Student: How does this antibody Fv sit on its target, a DUF3037 domain-containing protein from Halomonas?

Target: MTNHYYNYAIIRFLPYRDRGEFINIGIVIHGNDGSFSTRVVDAGYSRVDDVFPALPESLFAQHLKPLKRELSRIEALASNCNIDAQQQLFKNLAEPSEGVFTYSQSGTLAAKDSKAALNELFCRYVQHA

Starting design: VH: QVQLVQSGAEVKKPGASVKVSCKASGYTSTKYFLHWVRQAPGQGLEWMGETYIPDGETTYNEKFKGKATMTRDTSTSTAYMELSSLRSEDTAVYYCTIEDYDGGYFQYWGQGTLVTVSS VL: DIVMTQTPLSLSVTPGQPASISCRSSQSTDNENVYSEFEWYLQKPGQSPKLLIYKVSDRASGVPDRFSGSGSGTDFTLKISRVEAEDVGVYYCFQIYGTLATFGQGTKLEIK

Folding the sequences together gives this model.
């Protein structure tokens, strides 16, 4: 029934690296159908305050905006690349990012299309549905 | 082909408000920033602000905070900019443009919407 | 707040002659910790602005190679090696720095 496979990584927010605590805030996928898609929470994501109540009030928002811009840039670049170049973009993205964001190890999901894959992963790992 | 089609020209009286629309079609991503730029008659370009289309988060140029409100409707691929408490100084052409990275920042522009504020 | 200052504000050029437009920014682009971009736009009479140069020196698609951009830090230059009649319009420098975007005040180019 499902004929497409997606590599994915989870985007994690970890403002206190020495504690090892993080929350999931987004998803990146790259599919064998040539898709490359991202999705992140908005700046008001309630788990930030729930998990990190001592965090300076605007810190998440201040870091999230540059992340959104970079992900938008990467999606635009990927839309003009072949699958091999898209795979390289995905691997480079999965390298440790600066600051308060990091990426999980990649996983794989089978899904009908990239929209279904992204929604399923976001619901599962970010929204905990 | 990427197109940004803006709503038609408006003539308003001082104190009124106006809502300019910008409908995007043909762009390959839904994860982008949409910007508004104004140009008063005989004047240069002024950046007004940007909206992150997926969640509607907006950054305003300080000059336009309280004057402009930028929103979007993802189901219709349409961005909006509302100007409140219009004054004659708000007479201008208002452009929308999509932030893109394949060959430059503002490659795709709307045709502009003339808003005229006169008594 | 970022201020972009173009010089000159107006120039008249004989066809075939070179032209040079300078742009100075109050904010240096040399900060590795902040996303930044520098570009040049041309607005021909009655038209929307059109991208000429991005990333300081890269020509946009369809832009003739008589257009060149250069610069770094706070000082940038657009050069036209031989001006043609079709180059008439207003030239704007443009900077993104972090979340802020700013245009220069514009330079009107006319043919003599």
């Amino acid at each position: 029934m499902t004929n497409h496979y997606y590599n994915y990584a989870i985007i994690r927010f970890l403002p206190y690296r020495d504690r090892g605590e993080f929350i999931n805030i987004g998803i990146v996928i790259h599919g064998n159908d040539g898709s490359f898609s991202t999705r992140v929470v908005d700046a008001g994501y309630s788990r930030v305050d729930d998990v990190f109540p001592a965090l300076p009030e605007s810190l998440f928002a201040q870091h999230l905006k540059p992340l959104k811009r970079e992900l938008s840039r990467i999606e635009a670049l990927a839309s003009n690349c072949n699958i091999d170049a898209q795979q390289q973009l995905f691997k480079n993205l999965a390298e440790p990012s600066e600051g308060v964001f990091t990426y999980s190890q990649s996983g794989t999901l089978a899904a009908k299309d990239s929209k279904a894959a992204l929604n399923e992963l976001f619901c599962r790992y970010v929204q905990h549905a | 082909q990427v197109q940004l089609v803006q709503s038609g020209a408006e003539v308003k009286k001082p104190g009124a408000s106006v809502k300019v629309s910008c409908k995007a079609s043909g762009y390959t991503s839904t994860k982008y920033f949409l910007h508004w730029v104004r140009q008063a008659p005989g004047q240069g370009l002024e950046w007004m602000g940007e909206t992150y289309i997926p969640d509607g988060e907006t950054t305003y140029n300080e000059k336009f905070k309280g004057k402009a409100t930028m929103t979007r409707d993802t189901s219709t691929s349409t961005a909006y900019m509302e100007l409140s408490s219009l004054r004659s100084e708000d007479t201008a052409v208002y452009y929308c443009t999509i932030e893109d990275y394949d060959g430059g920042y503002f490659q795709y522009w709307g045709q502009g919407t003339l808003v005229t504020v006169s008594s | 707040d970022i201020v972009m200052t173009q010089t000159p504000l107006s120039l008249s050029v004989t066809p075939g002659q070179p032209a040079s437009i300078s742009c100075r920014s109050s904010q240096s682009t040399d900060n590795e910790n902040v996303y930044s971009e520098f570009e040049w736009y041309l607005q021909k009479p009655g038209q929307s602005p059109k991208l000429l140069i991005y990333k300081v020196s890269d020509r946009a698609s369809g832009v003739p190679d008589r257009f060149s951009g250069s610069g770094s830090g706070t000082d940038f230059t657009l050069k036209i090696s031989r001006v043609e009649a079709e180059d008439v319009g207003v030239y704007y420098c443009f900077q993104i720095y972090g979340t802020l975007a700013t245009f220069g005040q514009g330079t009107k180019l006319e043919i003599k």

Tutor: The structures and binding effects are model predictions, so experiments might show something different. Numbering is sequential along each chain; binder residues carry VH or VL, and the rest are the target's.

The heavy chain grips a positively charged helical face. VH E50 forms salt bridges with K65 and R69, VH E99 with R69, and VH D55 and E57 with K68. VH F33, Y52 and Y101 add aromatic contacts along the helix.

Student: Is this binder improved by VH E57→F with VL Y35→W and A101→Y?

Tutor: It appears not; predicted binding worsens sharply. VH E57 gives up its salt bridge to K68, while neither VL position had a stable contact to lose. The variant cannot be placed reliably, and no mutation can be singled out.

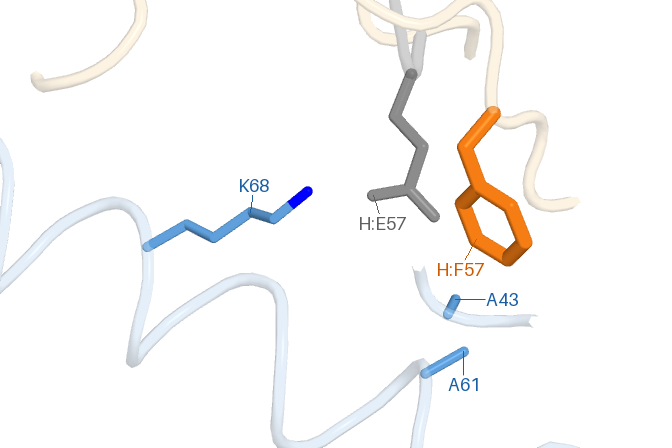
VH E57→F near A43, A61 and K68, with the old side chain gray, the new one orange and target residues blue. Only one of the repeated predictions is pictured each time, with dashes for its possible hydrogen bonds; the discussion ignores those that don't recur across predictions.

Student: If VH Y52→D were made, would binding suffer?

Tutor: Yes, it is predicted to suffer. The tyrosine rests against K68, and with aspartate the pose becomes uncertain. An acid could pair with that lysine, but in this setting it apparently cannot make up for the ring.

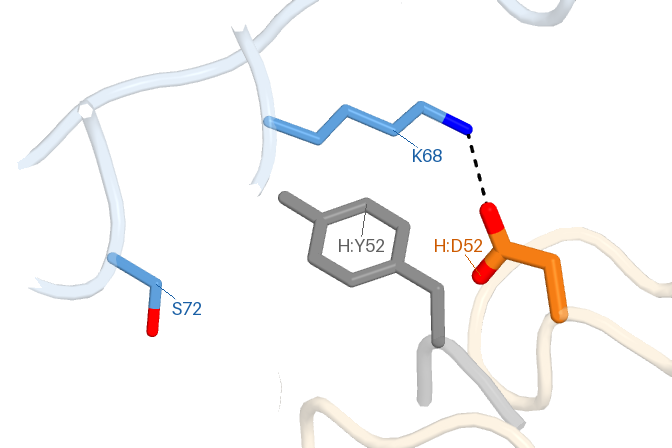
VH Y52→D near K68 and S72.

Student: How does VH E50→Q, Y101→D and D102→F compare with the parent, still the starting design?

Tutor: It probably underperforms by a wide margin. The mutations remove the charge pairing with K65 and R69, the ring against S72 and R73, and a hydrogen bond to N80. Any of these losses could explain why no convincing pose emerges.

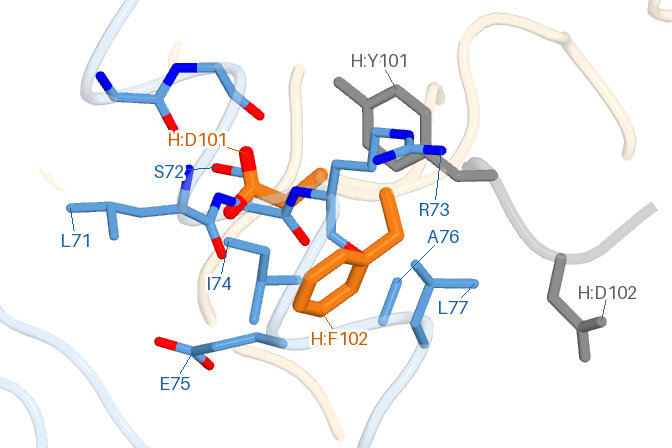
VH D102→F and Y101→D overlaid on the parent's pose, near R69, S72, R73 and A76.

Student: Does VH F33→D improve the binder?

Tutor: It appears not; computed binding is much worse, with no dependable pose. The phenylalanine lies against K65, K68 and R69. These side chains have long hydrocarbon stems, and covering them may matter more here than offering another opposite charge.

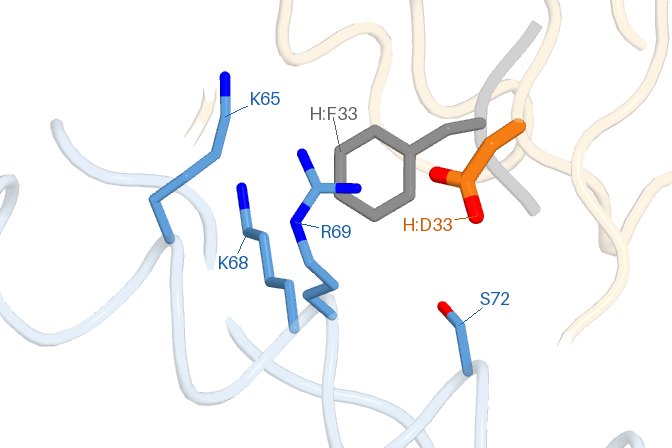
VH F33→D overlaid on the parent's pose, near K65, K68 and R69.

Student: Would binding suffer with VH Y27→W?

Tutor: No, it is expected to hold steady. The tyrosine only grazes A76, and tryptophan finds no lasting contact. The pose shifts, with gains and losses that seem to cancel: VH K31 reaches E75, for instance, while VH D102 releases N80. The parent stays.

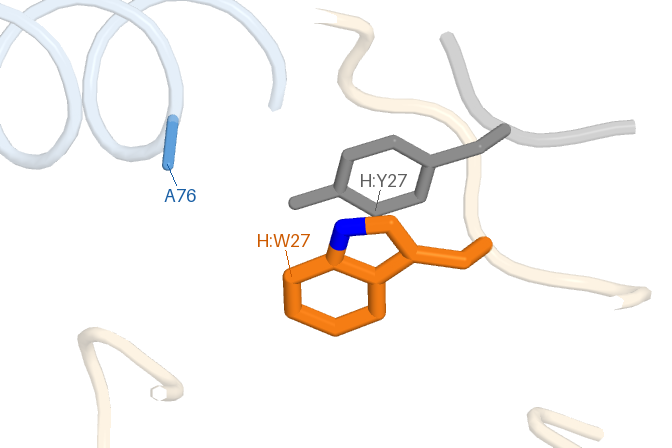
VH Y27→W near A76.

Student: Evaluate VH Y52→H, D100→N and Y101→L against the parent.

Tutor: This variant probably underperforms it, and its placement is unclear. VH D100 merely brushes A76, so shrinking the tyrosines against K68 and against S72 and R73 is the likelier cause, though the effects cannot be separated.

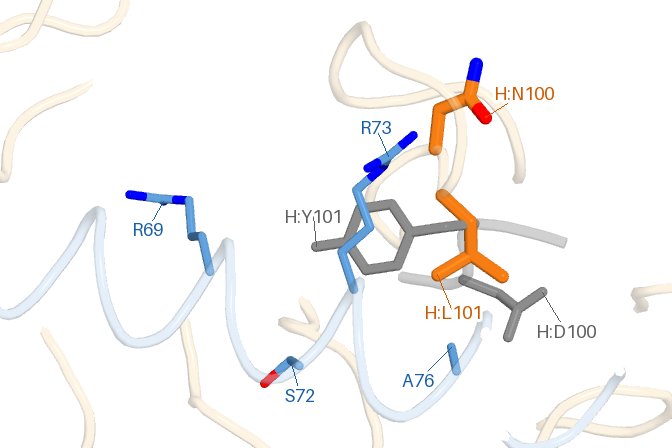
VH Y101→L and D100→N near R69, S72, R73 and A76.

Student: Is the binder improved by VH D55→E?

Tutor: It appears not; modelled binding worsens and the pose is in doubt. The aspartate sits against D42 and pairs with K68. Glutamate keeps the charge but is longer, which suggests that reach matters here.

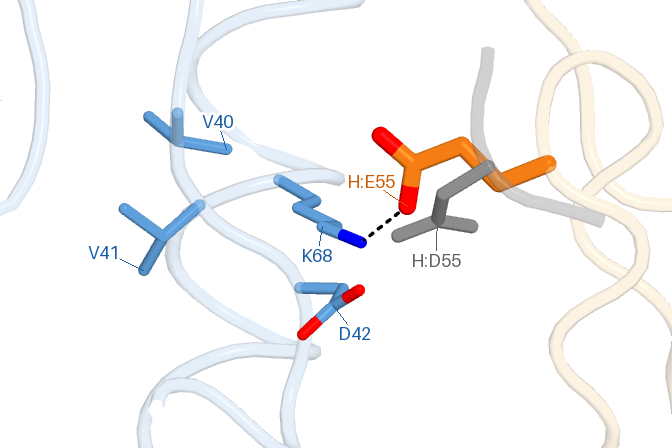
VH D55→E near V41, D42 and K68.

Student: If VH Y52→D, E57→F and F106→L were made together, would binding suffer?

Tutor: No, it is actually predicted to improve, and this becomes the parent. VH D52 takes up the salt bridge to K68 that VH E57 gives up, and VH F57 settles on the loop of D42, A43 and G44. Neither residue at VH 106 holds a contact.

The pose shifts too. VH K31 trades its backbone bond to S72 for a salt bridge with E75, VH F33 keeps only K65, and VH Y101 gains K68 and a backbone hydrogen bond to R69. Since VH Y52→D hurts alone, it evidently needs company. Exchanging the places of acid and ring is a plausible explanation, but VH L106 may contribute.

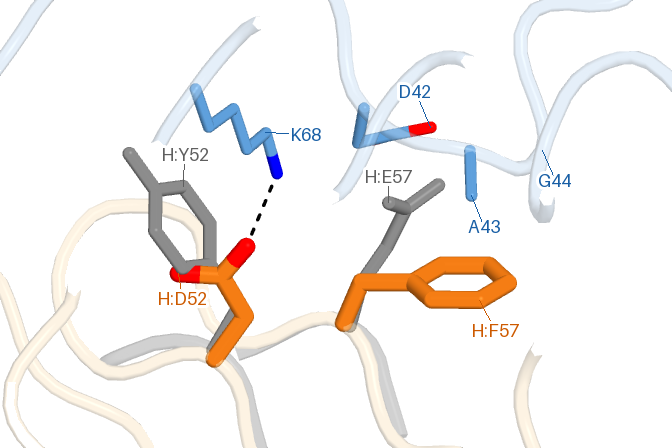
VH E57→F and Y52→D near D42, A43, G44 and K68, with the old binder overlaid on the new pose.

Student: How do VH D52→F and D100→S with VL N33→E compare with this parent?

Tutor: They probably fall far short, leaving no trustworthy pose. VH D100 only skims R69, as VL N33 does H63, so the main suspect is the lost salt bridge between VH D52 and K68.

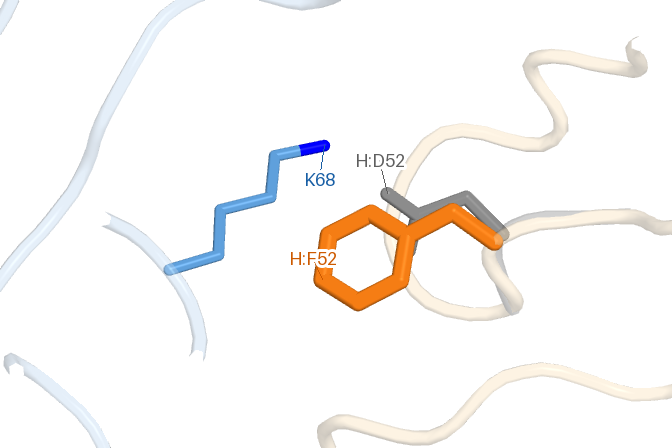
VH D52→F overlaid on the parent's pose, near K68.

Student: Is the binder improved by VH D52→Y with VL Y35→E and G98→F?

Tutor: It appears not; predicted binding drops steeply and the pose is unresolved. That salt bridge goes again. So does the ring of VL Y35, which in this parent lies on P66 and R69 and hydrogen-bonds to R69. Phenylalanine may also crowd the spot where VL G98 approaches Q62.

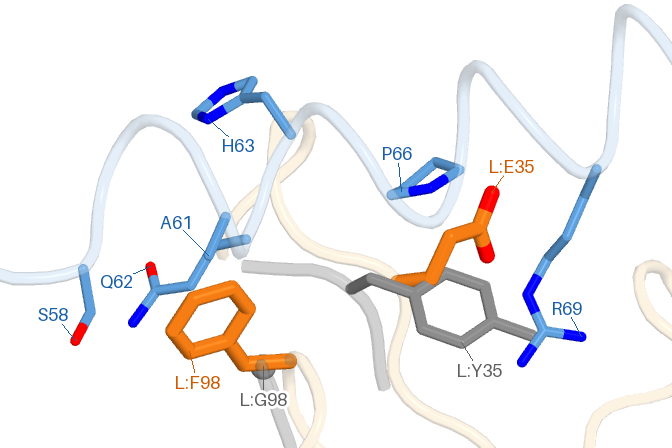
VL Y35→E and G98→F overlaid on the parent's pose, near Q62, P66 and R69.

Student: Would binding suffer with VL Y35→W alone?

Tutor: No, computed binding improves, and the mutation is carried forward. Tryptophan loses the hydrogen bond to R69 but still covers P66 and R69, suggesting that a broad ring against proline and arginine is worth more than the hydroxyl. Elsewhere, VH K31 gains a hydrogen bond to T38.

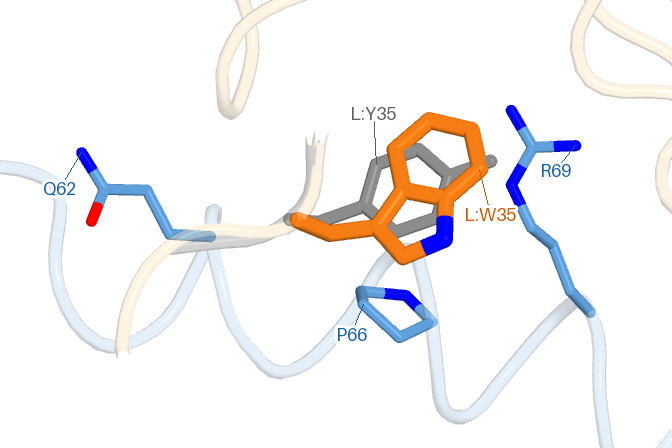
VL Y35→W near Q62, P66 and R69.

Student: Evaluate VH E50→Y, D52→S and G103→L against the updated parent.

Tutor: The variant probably does far worse, and it has no settled placement. Salt bridges to K65 and K68 disappear together, and leucine adds bulk where glycine just reaches R69. Leaving the lysines with fewer acidic partners is a likely cost.

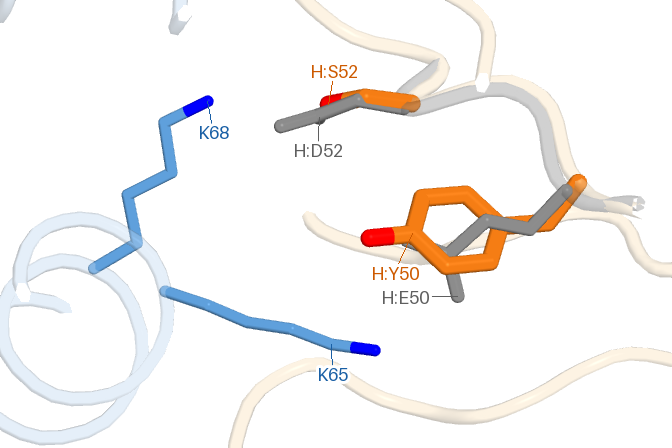
VH E50→Y and D52→S overlaid on the parent's pose, near K65 and K68.

Student: Do VH F33→N, D52→R and G104→Y improve the binder?

Tutor: It appears not; binding is predicted to be much weaker, with the pose again uncertain. K65 loses the ring beside it, and a tyrosine replaces a glycine at the edge of R69. Arginine also puts a positive charge where an acid paired with K68, which probably repels it.

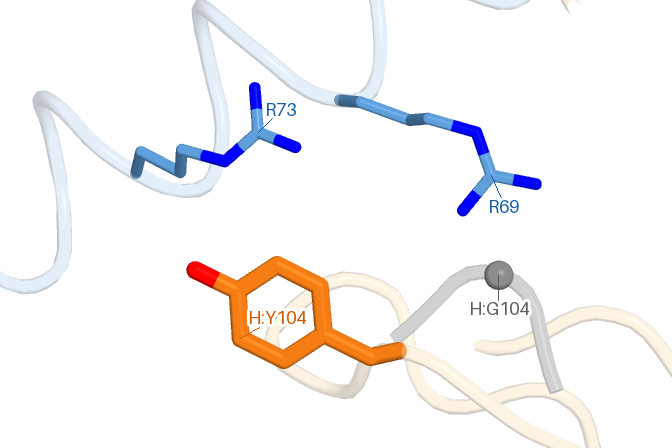
VH G104→Y overlaid on the parent's pose, near R69 and R73.

Student: If VL A101→Y were made, would binding suffer?

Tutor: No, it is expected to improve, so this is the new parent. Alanine has no consistent contact, whereas tyrosine is long enough to hydrogen-bond with K65 and R69, which likely explains the gain. VH K31 also picks up the backbone of T38.

This parent contains every mutation of the first variant, adding only VH Y52→D and F106→L. What a mutation is worth evidently depends on its surroundings.

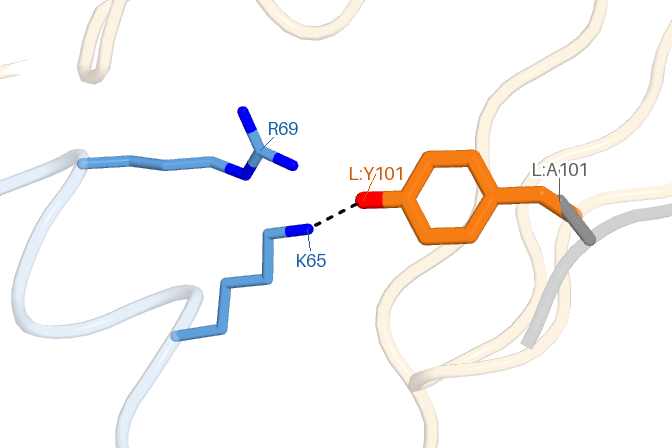
VL A101→Y near K65 and R69.

Student: How do VH D100→K, Y101→N and G104→Y compare with that parent?

Tutor: They probably underperform it badly. VH Y101 lies against K68 and S72 and bonds to R69 through its backbone, while asparagine only brushes R69 and S72. VH K100 loses the aspartate's faint contact with R69 and brings positive charge toward a basic surface. VH Y104 rests more fully on R69 than glycine does, but apparently cannot compensate.

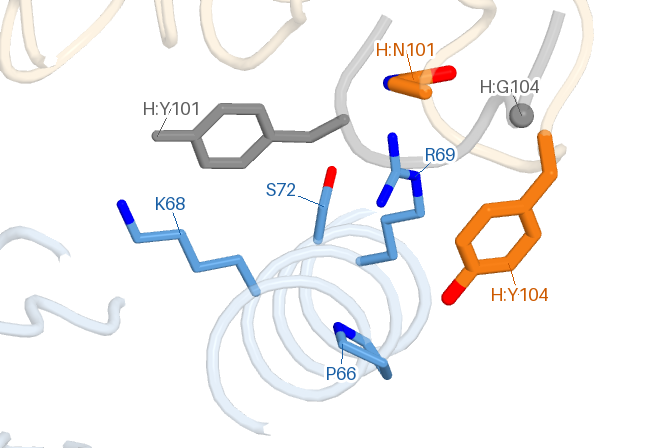
VH Y101→N and G104→Y near P66, K68, R69 and S72.

Student: Which design is best overall?

Tutor: The one carrying VH Y52→D, E57→F and F106→L with VL Y35→W and A101→Y. It is predicted to bind far better than the start, with a confidently modelled interface.

Final design: VH: QVQLVQSGAEVKKPGASVKVSCKASGYTSTKYFLHWVRQAPGQGLEWMGETDIPDGFTTYNEKFKGKATMTRDTSTSTAYMELSSLRSEDTAVYYCTIEDYDGGYLQYWGQGTLVTVSS VL: DIVMTQTPLSLSVTPGQPASISCRSSQSTDNENVWSEFEWYLQKPGQSPKLLIYKVSDRASGVPDRFSGSGSGTDFTLKISRVEAEDVGVYYCFQIYGTLYTFGQGTKLEIK

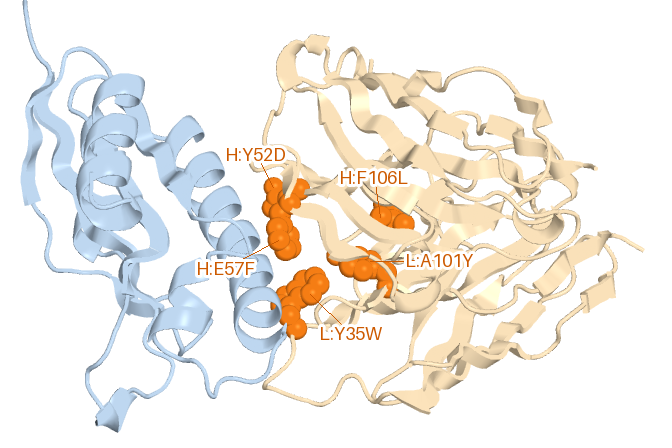
The final complex, with the target pale blue, the binder pale orange and side chains that differ from the start as orange spheres.

Student: What does this target want from a binder?

Tutor: The predictions favor acids and rings arranged around K65, K68 and R69. The acids are VH E50 for K65, VH E99 for K65 and R69, and short aspartates at VH 52 and 55 for K68. The rings are VH F33 against K65, VH Y101 against K68 and S72, and VL W35 over P66 and R69, with VL Y101 hydrogen-bonding to K65 and R69. At the edges, VH F57 covers the D42 to G44 loop, and VH K31 engages T38 and E75.

They disfavor an acid at VH 33, a longer one at VH 55, and VH D52 introduced alone. Shrinking VH Y101, removing the charge of VH E50, or replacing VH D52 once VH F57 is present also looks risky, though that evidence comes only from combined mutations.